The target was ribosome-binding factor A from Bacillota.

Target sequence: MNIERVNSELQKRITDILRNDINDPRMDSLGIITIMEVQASSDLDNCKVYISVYGGEAKGNDAIKILQSMSNYIRKLLFERMKIRKVPFLTFHLDNTLDYVSKISSLIDETNKNKK

Starting minibinder: MSLNEKVVELFEEFLEELAIEKDYGLIKRNGKRFMRLTKKLFKEKGYDPDELMEKLNDRMQEALKAVQ

Modelled complex:
């Protein structure tokens, strides 16, 4: 089994599920969710999912708690939709990089304005 | 505060949020991603990133030592 193909398929399927298949109202508080990276273990016991959240009311750690509470449901959907022997258990981890890059872009714009 | 100092302050906040998990790989991977994207943004906006990259790397190494 090619783990790179598995990671790519997991990232695609989890993205689709988070966008289209979760009816939990807490999803509204998360804003835009981007999967930055997926790392499944070679034995497919565990998969780390690195998540960026943007524009939501939930803080990063709270967003991770919400997503983690849905992990068993997400895993069930992955099992139904993927053609692999084993679907790993999911752990969600914050990647807040895009939020900070946006802040840096704003700082640069402020600095350029203040040069005058 | 200079632009570089403001960015270092933001990176310190970023690392503090990651450090809650006490996960060496998380800090290293996400820290490097932050640096790579910031370097690209500085170059696009006409700023020399070299001094900033050195400061960010130092802060990331400090955070990595704290969780080993």
């Amino acid at each position: 089994m090619n783990i790179e193909r598995v990671n790519s398929e997991l990232q695609k399927r989890i993205t689709d599920i988070l966008r289209n298949d979760i009816n939990d109202p807490r999803m509204d508080s998360l804003g835009i969710i981007t999967i930055m990276e997926v790392q499944a273990s070679s034995d497919l016991d565990n998969c780390k999912v690195y998540i960026s959240v943007y524009g939501g009311e939930a803080k990063g750690n709270d967003a991770i708690k919400i997503l983690q509470s849905m992990s068993n449901y997400i895993r069930k959907l992955l099992f139904e939709r993927m053609k692999i022997r084993k679907v790993p258990f999911l752990t969600f981890h914050l990647d807040n990089t895009l939020d900070y890059v946006s802040k840096i872009s704003s700082l640069i714009d402020e600095t350029n304005k203040n040069k005058k | 505060m200079s632009l570089n100092e403001k960015v270092v302050e933001l990176f310190e906040e970023f690392l503090e949020e990651l450090a809650i998990e006490k996960d060496y790989g998380l800090i290293k991977r996400n820290g490097k991603r932050f640096m790579r994207l910031t370097k690209k943004l500085f170059k696009e906006k006409g700023y020399d990133p070299d001094e900033l990259m050195e400061k960010l790397n130092d802060r990331m190494q400090e955070a990595l030592k704290a969780v080993q």

Nothing was measured in the laboratory: all structures and effects on binding were computed.

When L41K was introduced into the binder's second helix, the predicted complex was about as tight as before. Leu41 had rested against the target's Ile104, Ser105 and Ile108, whereas lysine kept only Ile108. Elsewhere, binder Asn30 gained a hydrogen bond to target Glu37, which may have offset the lost packing. The starting sequence remained the working design.

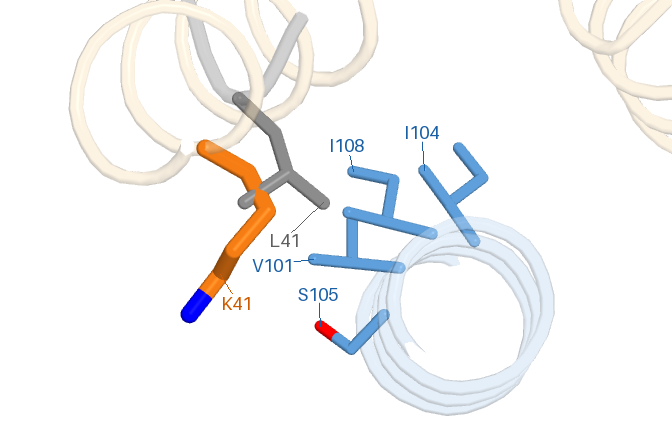
L41K, with the old side chain in gray, the new one in orange, and target Val101, Ile104, Ser105 and Ile108 in blue. The close-ups each come from a single predicted structure, whose polar contacts are dashed; only those that persist from model to model count as bonds in the text.

Compared with the working design, the mutant carrying D23L, R33I and Y47R showed a large loss of predicted affinity. Binder Asp23 had no steady partner, but Arg33 had formed a salt bridge with target Asp95, and binder Tyr47 had touched target Ile108 and hydrogen-bonded to Asn112. Isoleucine cannot supply such a bridge, but the mutant could not be placed reliably on the target, and no single change could be blamed.

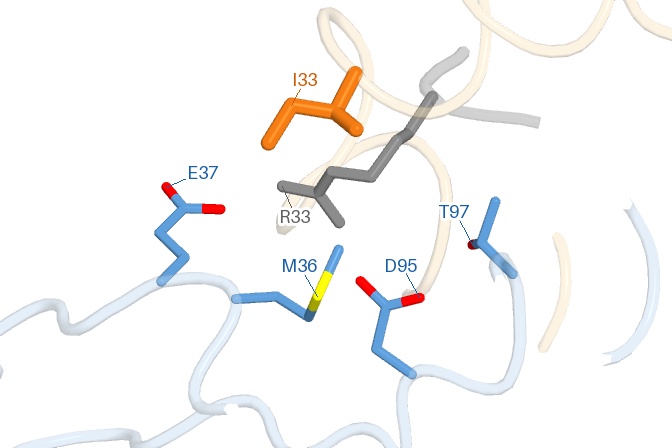
R33I, laid onto the earlier design's pose, near target Met36, Glu37, Asp95 and Thr97.

Binding under L41M was predicted to improve. Methionine met the same target residues as leucine: Ile104, Ser105 and Ile108. Flexible like lysine but uncharged, it may have fitted this largely nonpolar helix face more comfortably. In the binder's first helix, Leu10 also replaced Val7 against target Ile104. This mutant became the working design.

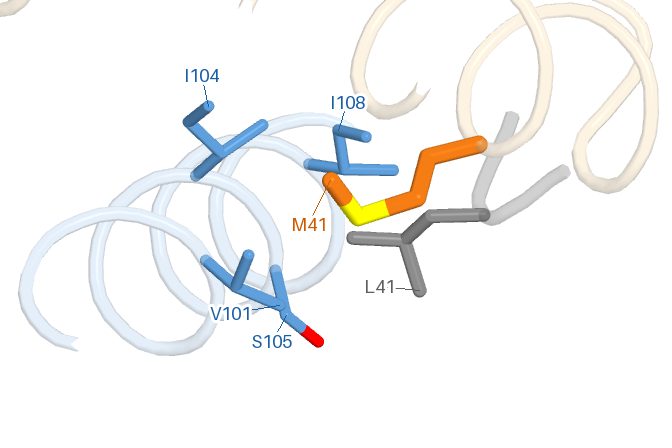
L41M beside target Val101, Ile104, Ser105 and Ile108.

Scoring of E21F, L26Q and R29M together placed the mutant below the working design in predicted binding. The new Phe21 reached target Asn61 and Leu94, and binder Gln26 traded its contact with target Tyr50 for a hydrogen bond to the Leu94 backbone. Binder Met29 lay against target Glu37 and Tyr50 but lacked arginine's salt bridges to Glu37 and Asp95, a loss that may have outweighed the additions.

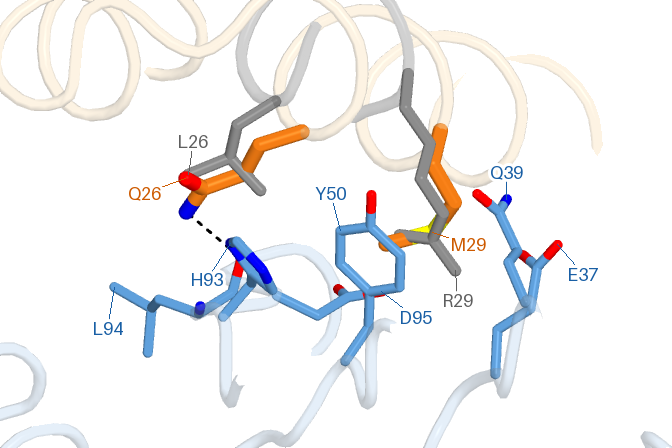
R29M and L26Q with target Glu37, Tyr50, Leu94 and Asp95.

When E17T, D23L and L26F were introduced, the modelled complex was far weaker. Binder Glu17 had hydrogen-bonded to target Asn61 and Asn96, binder Asp23 had grazed target His93, and binder Leu26 had leaned on target Tyr50. No dependable arrangement of the new complex emerged, so contacts could not explain the drop.

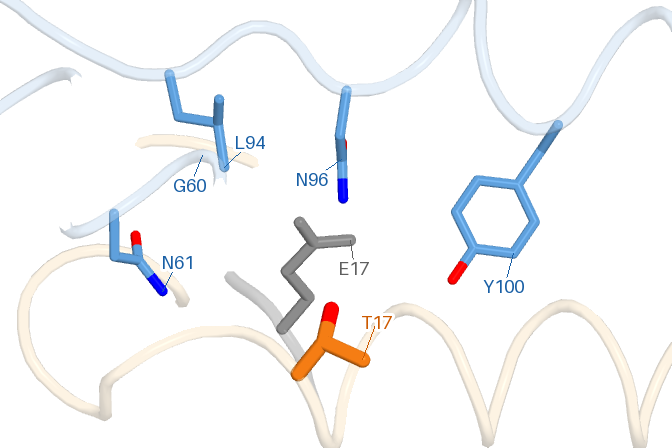
E17T, laid onto the earlier design's pose, near target Asn61, Leu94, Asn96 and Tyr100.

Relative to the working design, the binder carrying L10F showed a steep fall in computed affinity. From the first helix, Leu10 had touched target Tyr100, Lys103, Ile104 and Leu107. Phenylalanine kept Tyr100 and Lys103 but lost the aliphatic partners, suggesting that a flat, rigid ring fitted this spot less well than a branched chain.

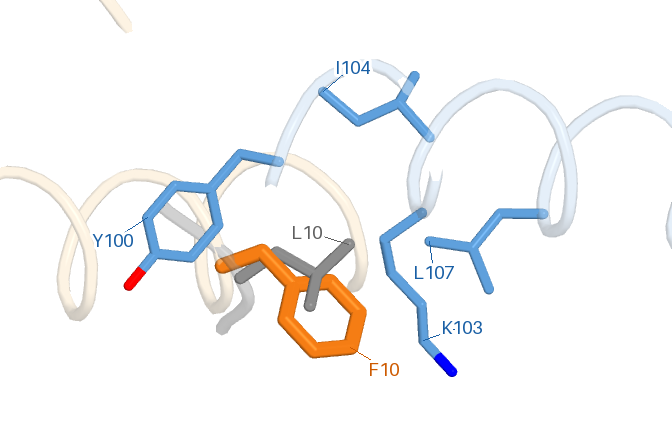
L10F among target Tyr100, Lys103, Ile104 and Leu107.

Predicted binding under L10Y was severely impaired. Tyrosine retained target Leu107 along with Tyr100 and Lys103, yet it too lost Ile104. With either ring, binder Phe14 and Leu18 also gave up contacts with target Asn96. The shared pattern suggested that aromatic bulk at position 10 disturbed the seating of the first helix.

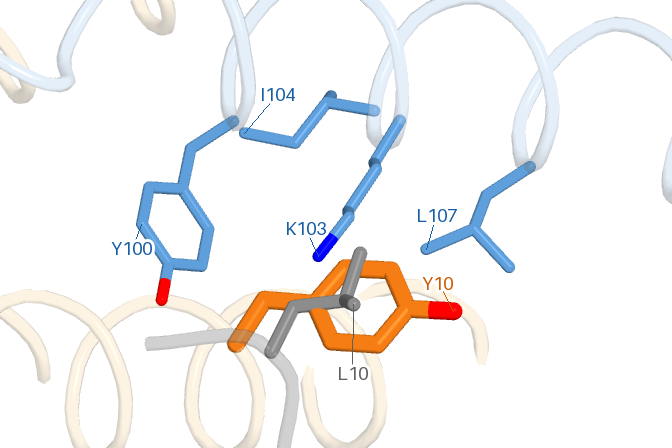
L10Y among target Tyr100, Lys103, Ile104 and Leu107.

The calculation put the combination of E21F, L26Q and R29L far below the working design. Leucine could not replace the salt bridges from binder Arg29 to target Glu37 and Asp95. This mutant differed from the earlier Phe21 and Gln26 mutant only in having leucine rather than methionine at position 29, so leucine appeared the poorer substitute there. Its placement on the target was too uncertain to show why.

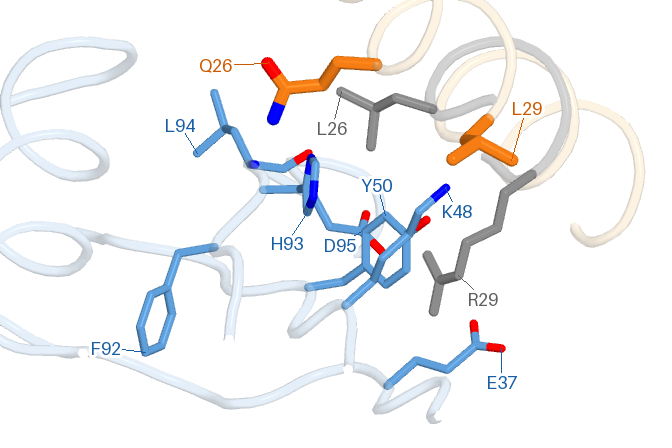
R29L and L26Q with target Glu37, Tyr50, Leu94 and Asp95.

With K45L in place, the complex was predicted to be weaker. Both side chains touched target Ile108 from the end of the second helix, so the local packing offered little explanation. The change did remove a positive charge near target Asp109, and farther away binder Arg29 lost its bridge to target Asp95. Either could have contributed.

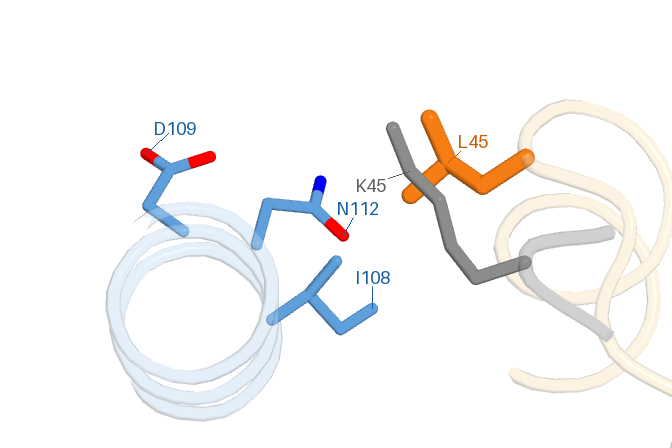
K45L near target Ile108, Asp109 and Asn112.

In comparison to the working design, the R29W mutant lost predicted affinity. Tryptophan preserved the contact with target Tyr50 but gave up the salt bridges to Glu37 and Asp95. As a lone change, it supported what the methionine and leucine mutants had only suggested: this acidic patch seemed to prefer a positive charge to more hydrophobic surface.

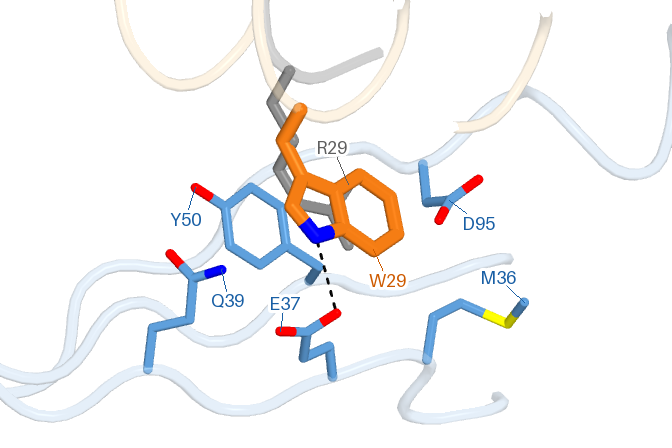
R29W with target Met36, Glu37, Gln39, Tyr50 and Asp95.

Modelled binding under I20K was impaired. Ile20, late in the binder's first helix, had rested on target Asn61, while lysine found no lasting partner. Hydrogen bonds from binder Phe14 and Glu17 to target Asn96 also disappeared, so isoleucine may have helped steady this edge of the interface.

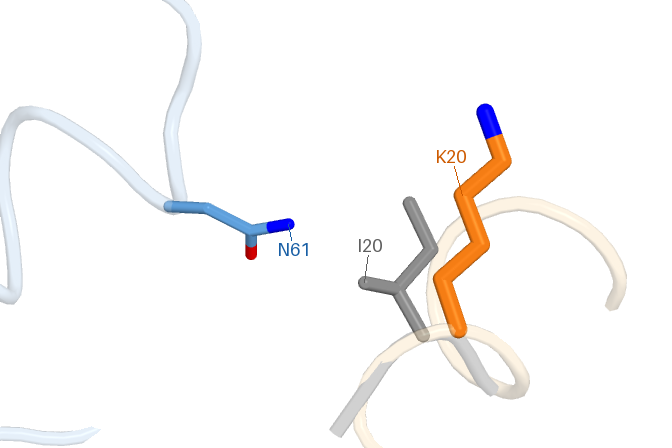
I20K near target Asn61.

Scoring of I20L placed its predicted binding below that of the working design. Leucine lost the contact with target Asn61 just as lysine had, despite matching isoleucine in size and nonpolar character. Side-chain shape, particularly isoleucine's branch close to the backbone, was therefore a likelier explanation than charge.

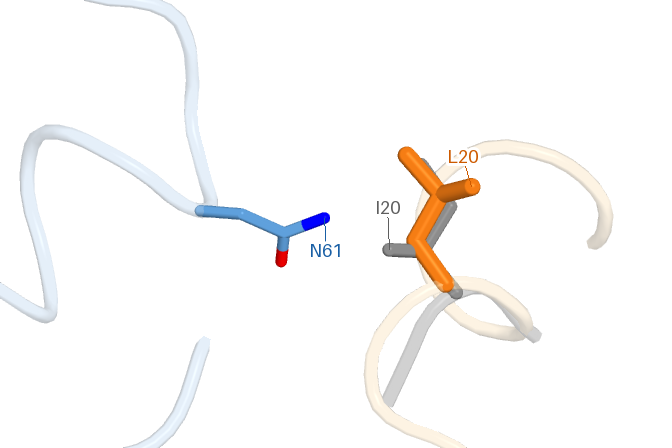
I20L near target Asn61.

When V7T was introduced, the computed complex was weaker. In the first helix, valine and threonine each only brushed target Leu107, and no other contact shifted, leaving the result unexplained at the interface. One possibility was that a hydroxyl group sat poorly among nonpolar neighbours.

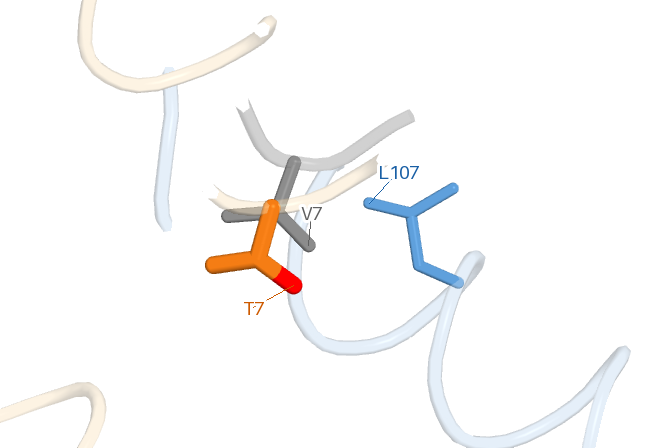
V7T near target Leu107.

Against the working design, the binder carrying L37N showed a large gain in predicted affinity. Leucine and asparagine alike made only glancing contact with target Thr97 and Val101, so the contacts did not account for it. A smaller, polar side chain may simply have suited this loosely packed spot on the second helix. L37N joined L41M in the working design.

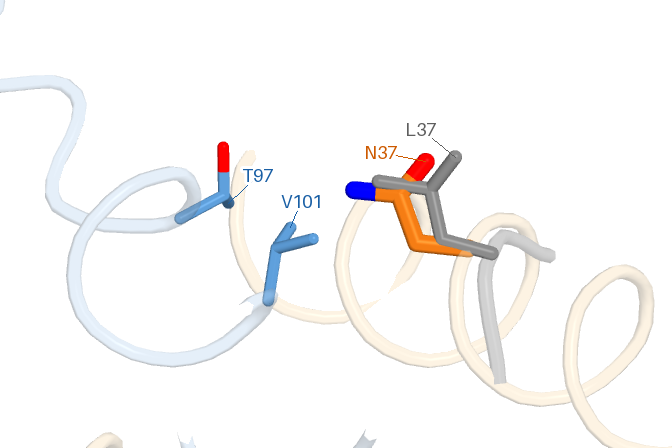
L37N near target Thr97 and Val101.

Binding under T38L was predicted to be much poorer. Leucine touched target Ile104 as threonine had, but other contacts moved. Among them, binder Val7 gained target Ile104, while binder Asn30 lost its hydrogen bond to target Asn96 and binder Tyr47 left target Asn112. The larger side chain may have nudged the second helix, and the mutant was set aside.

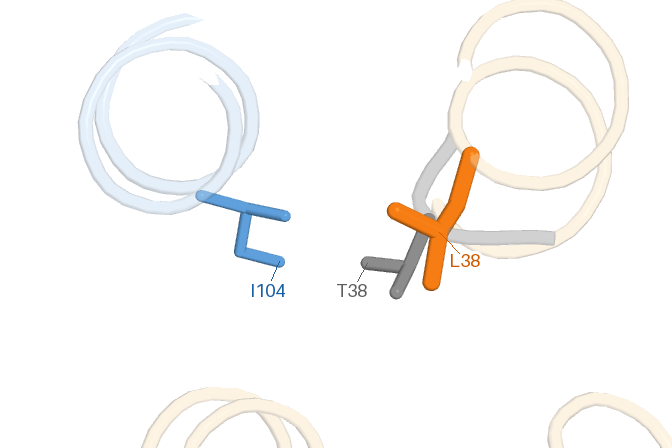
T38L beside target Ile104.

The prediction for L26R, N30K and T38L together placed the mutant above the working design. Binder Arg26 kept the contact with target Tyr50 and added salt bridges to Glu37 and Asp95. Binder Lys30 gave up asparagine's bond to the target's Leu94 backbone, but lay along Asp95 and hydrogen-bonded to Asn96. Binder Leu38 still met target Ile104.

Since T38L alone had fared badly, the added positive charges probably either outweighed its cost or helped accommodate it, although their separate contributions were unknown. All three changes were carried forward.

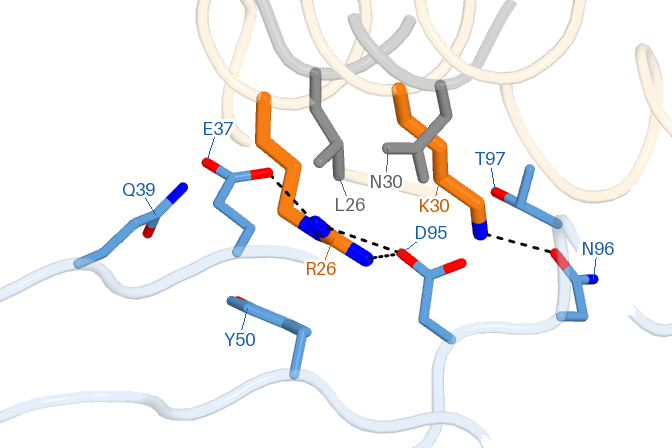
L26R and N30K, with the old binder laid onto the new pose, near target Glu37, Tyr50, Asp95 and Asn96.

When D23E was introduced, the predicted strength of the complex was essentially unchanged. Aspartate and glutamate both just skimmed target Gln39 from the loop between the binder's helices. Lengthening the side chain kept the charge and added no interaction, and the working design retained Asp23.

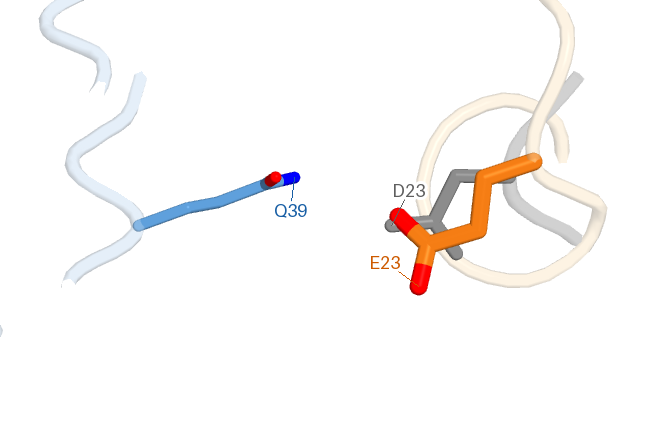
D23E near target Gln39.

Compared with the working design, the mutant carrying V7A, D23S and Y47F showed a large loss of expected affinity. Binder Ala7 scarcely reached target Ile104, which valine had pressed against, and binder Ser23 had no stable partner. Binder Phe47 kept target Ile108 and added Asn112, but binder Leu3 lost target Thr111. Thinner packing at position 7 was a plausible cause, though the combined changes left that open.

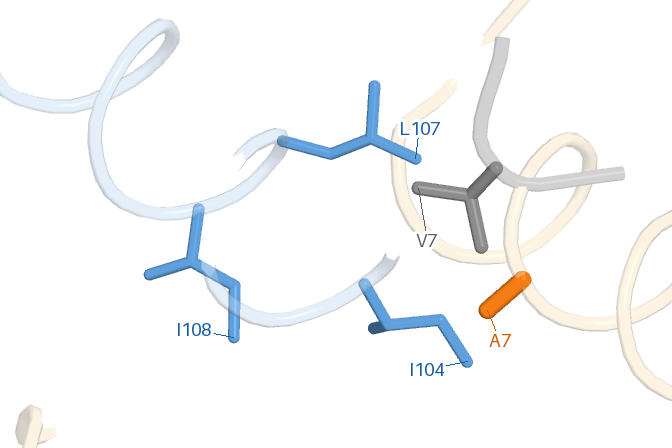
V7A near target Ile104, Leu107 and Ile108.

The best design overall carried L26R, N30K, L37N, T38L and L41M. It was predicted to bind far better than the starting minibinder, and its interface was modelled with confidence.

Final sequence: MSLNEKVVELFEEFLEELAIEKDYGRIKRKGKRFMRNLKKMFKEKGYDPDELMEKLNDRMQEALKAVQ

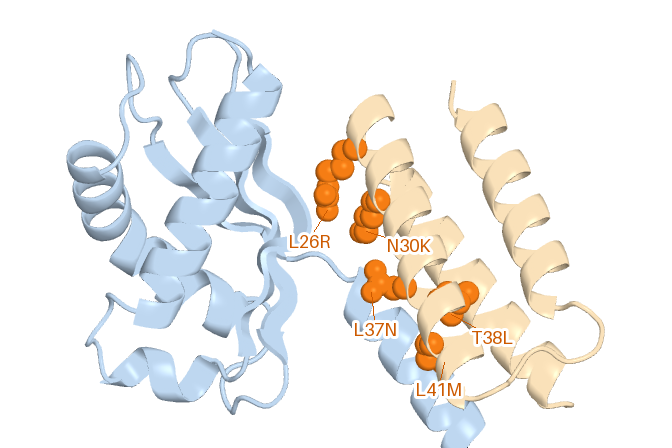
The final complex, with the target in pale blue, the binder in pale orange and the changed side chains as orange spheres.

The predictions favored a binder that covered the target helix from Thr97 to Thr111 with mostly nonpolar side chains. Binder Leu3, Val7, Leu10, Leu38, Met41, Phe42 and Tyr47 gathered around target Ile104, Leu107 and Ile108, while binder Phe14 and Phe34 met target Thr97 and Tyr100. Shape appeared to matter more than bulk: leucine was preferred to aromatic rings at position 10, and methionine to leucine or lysine at 41. At the lightly touching position 37, polar asparagine did much better than leucine.

They also favored positive charge facing the target's Glu37 and Asp95, supplied by binder Arg26, Arg29, Lys30 and Arg33, with binder Lys45 pairing with target Asp109 at the other end. Changes to avoid in the binder included hydrophobic replacements for Arg29 or Lys45, threonine in place of Val7, and leucine or lysine in place of Ile20. Leucine at position 38 was part of a predicted gain only when Arg26 and Lys30 accompanied it.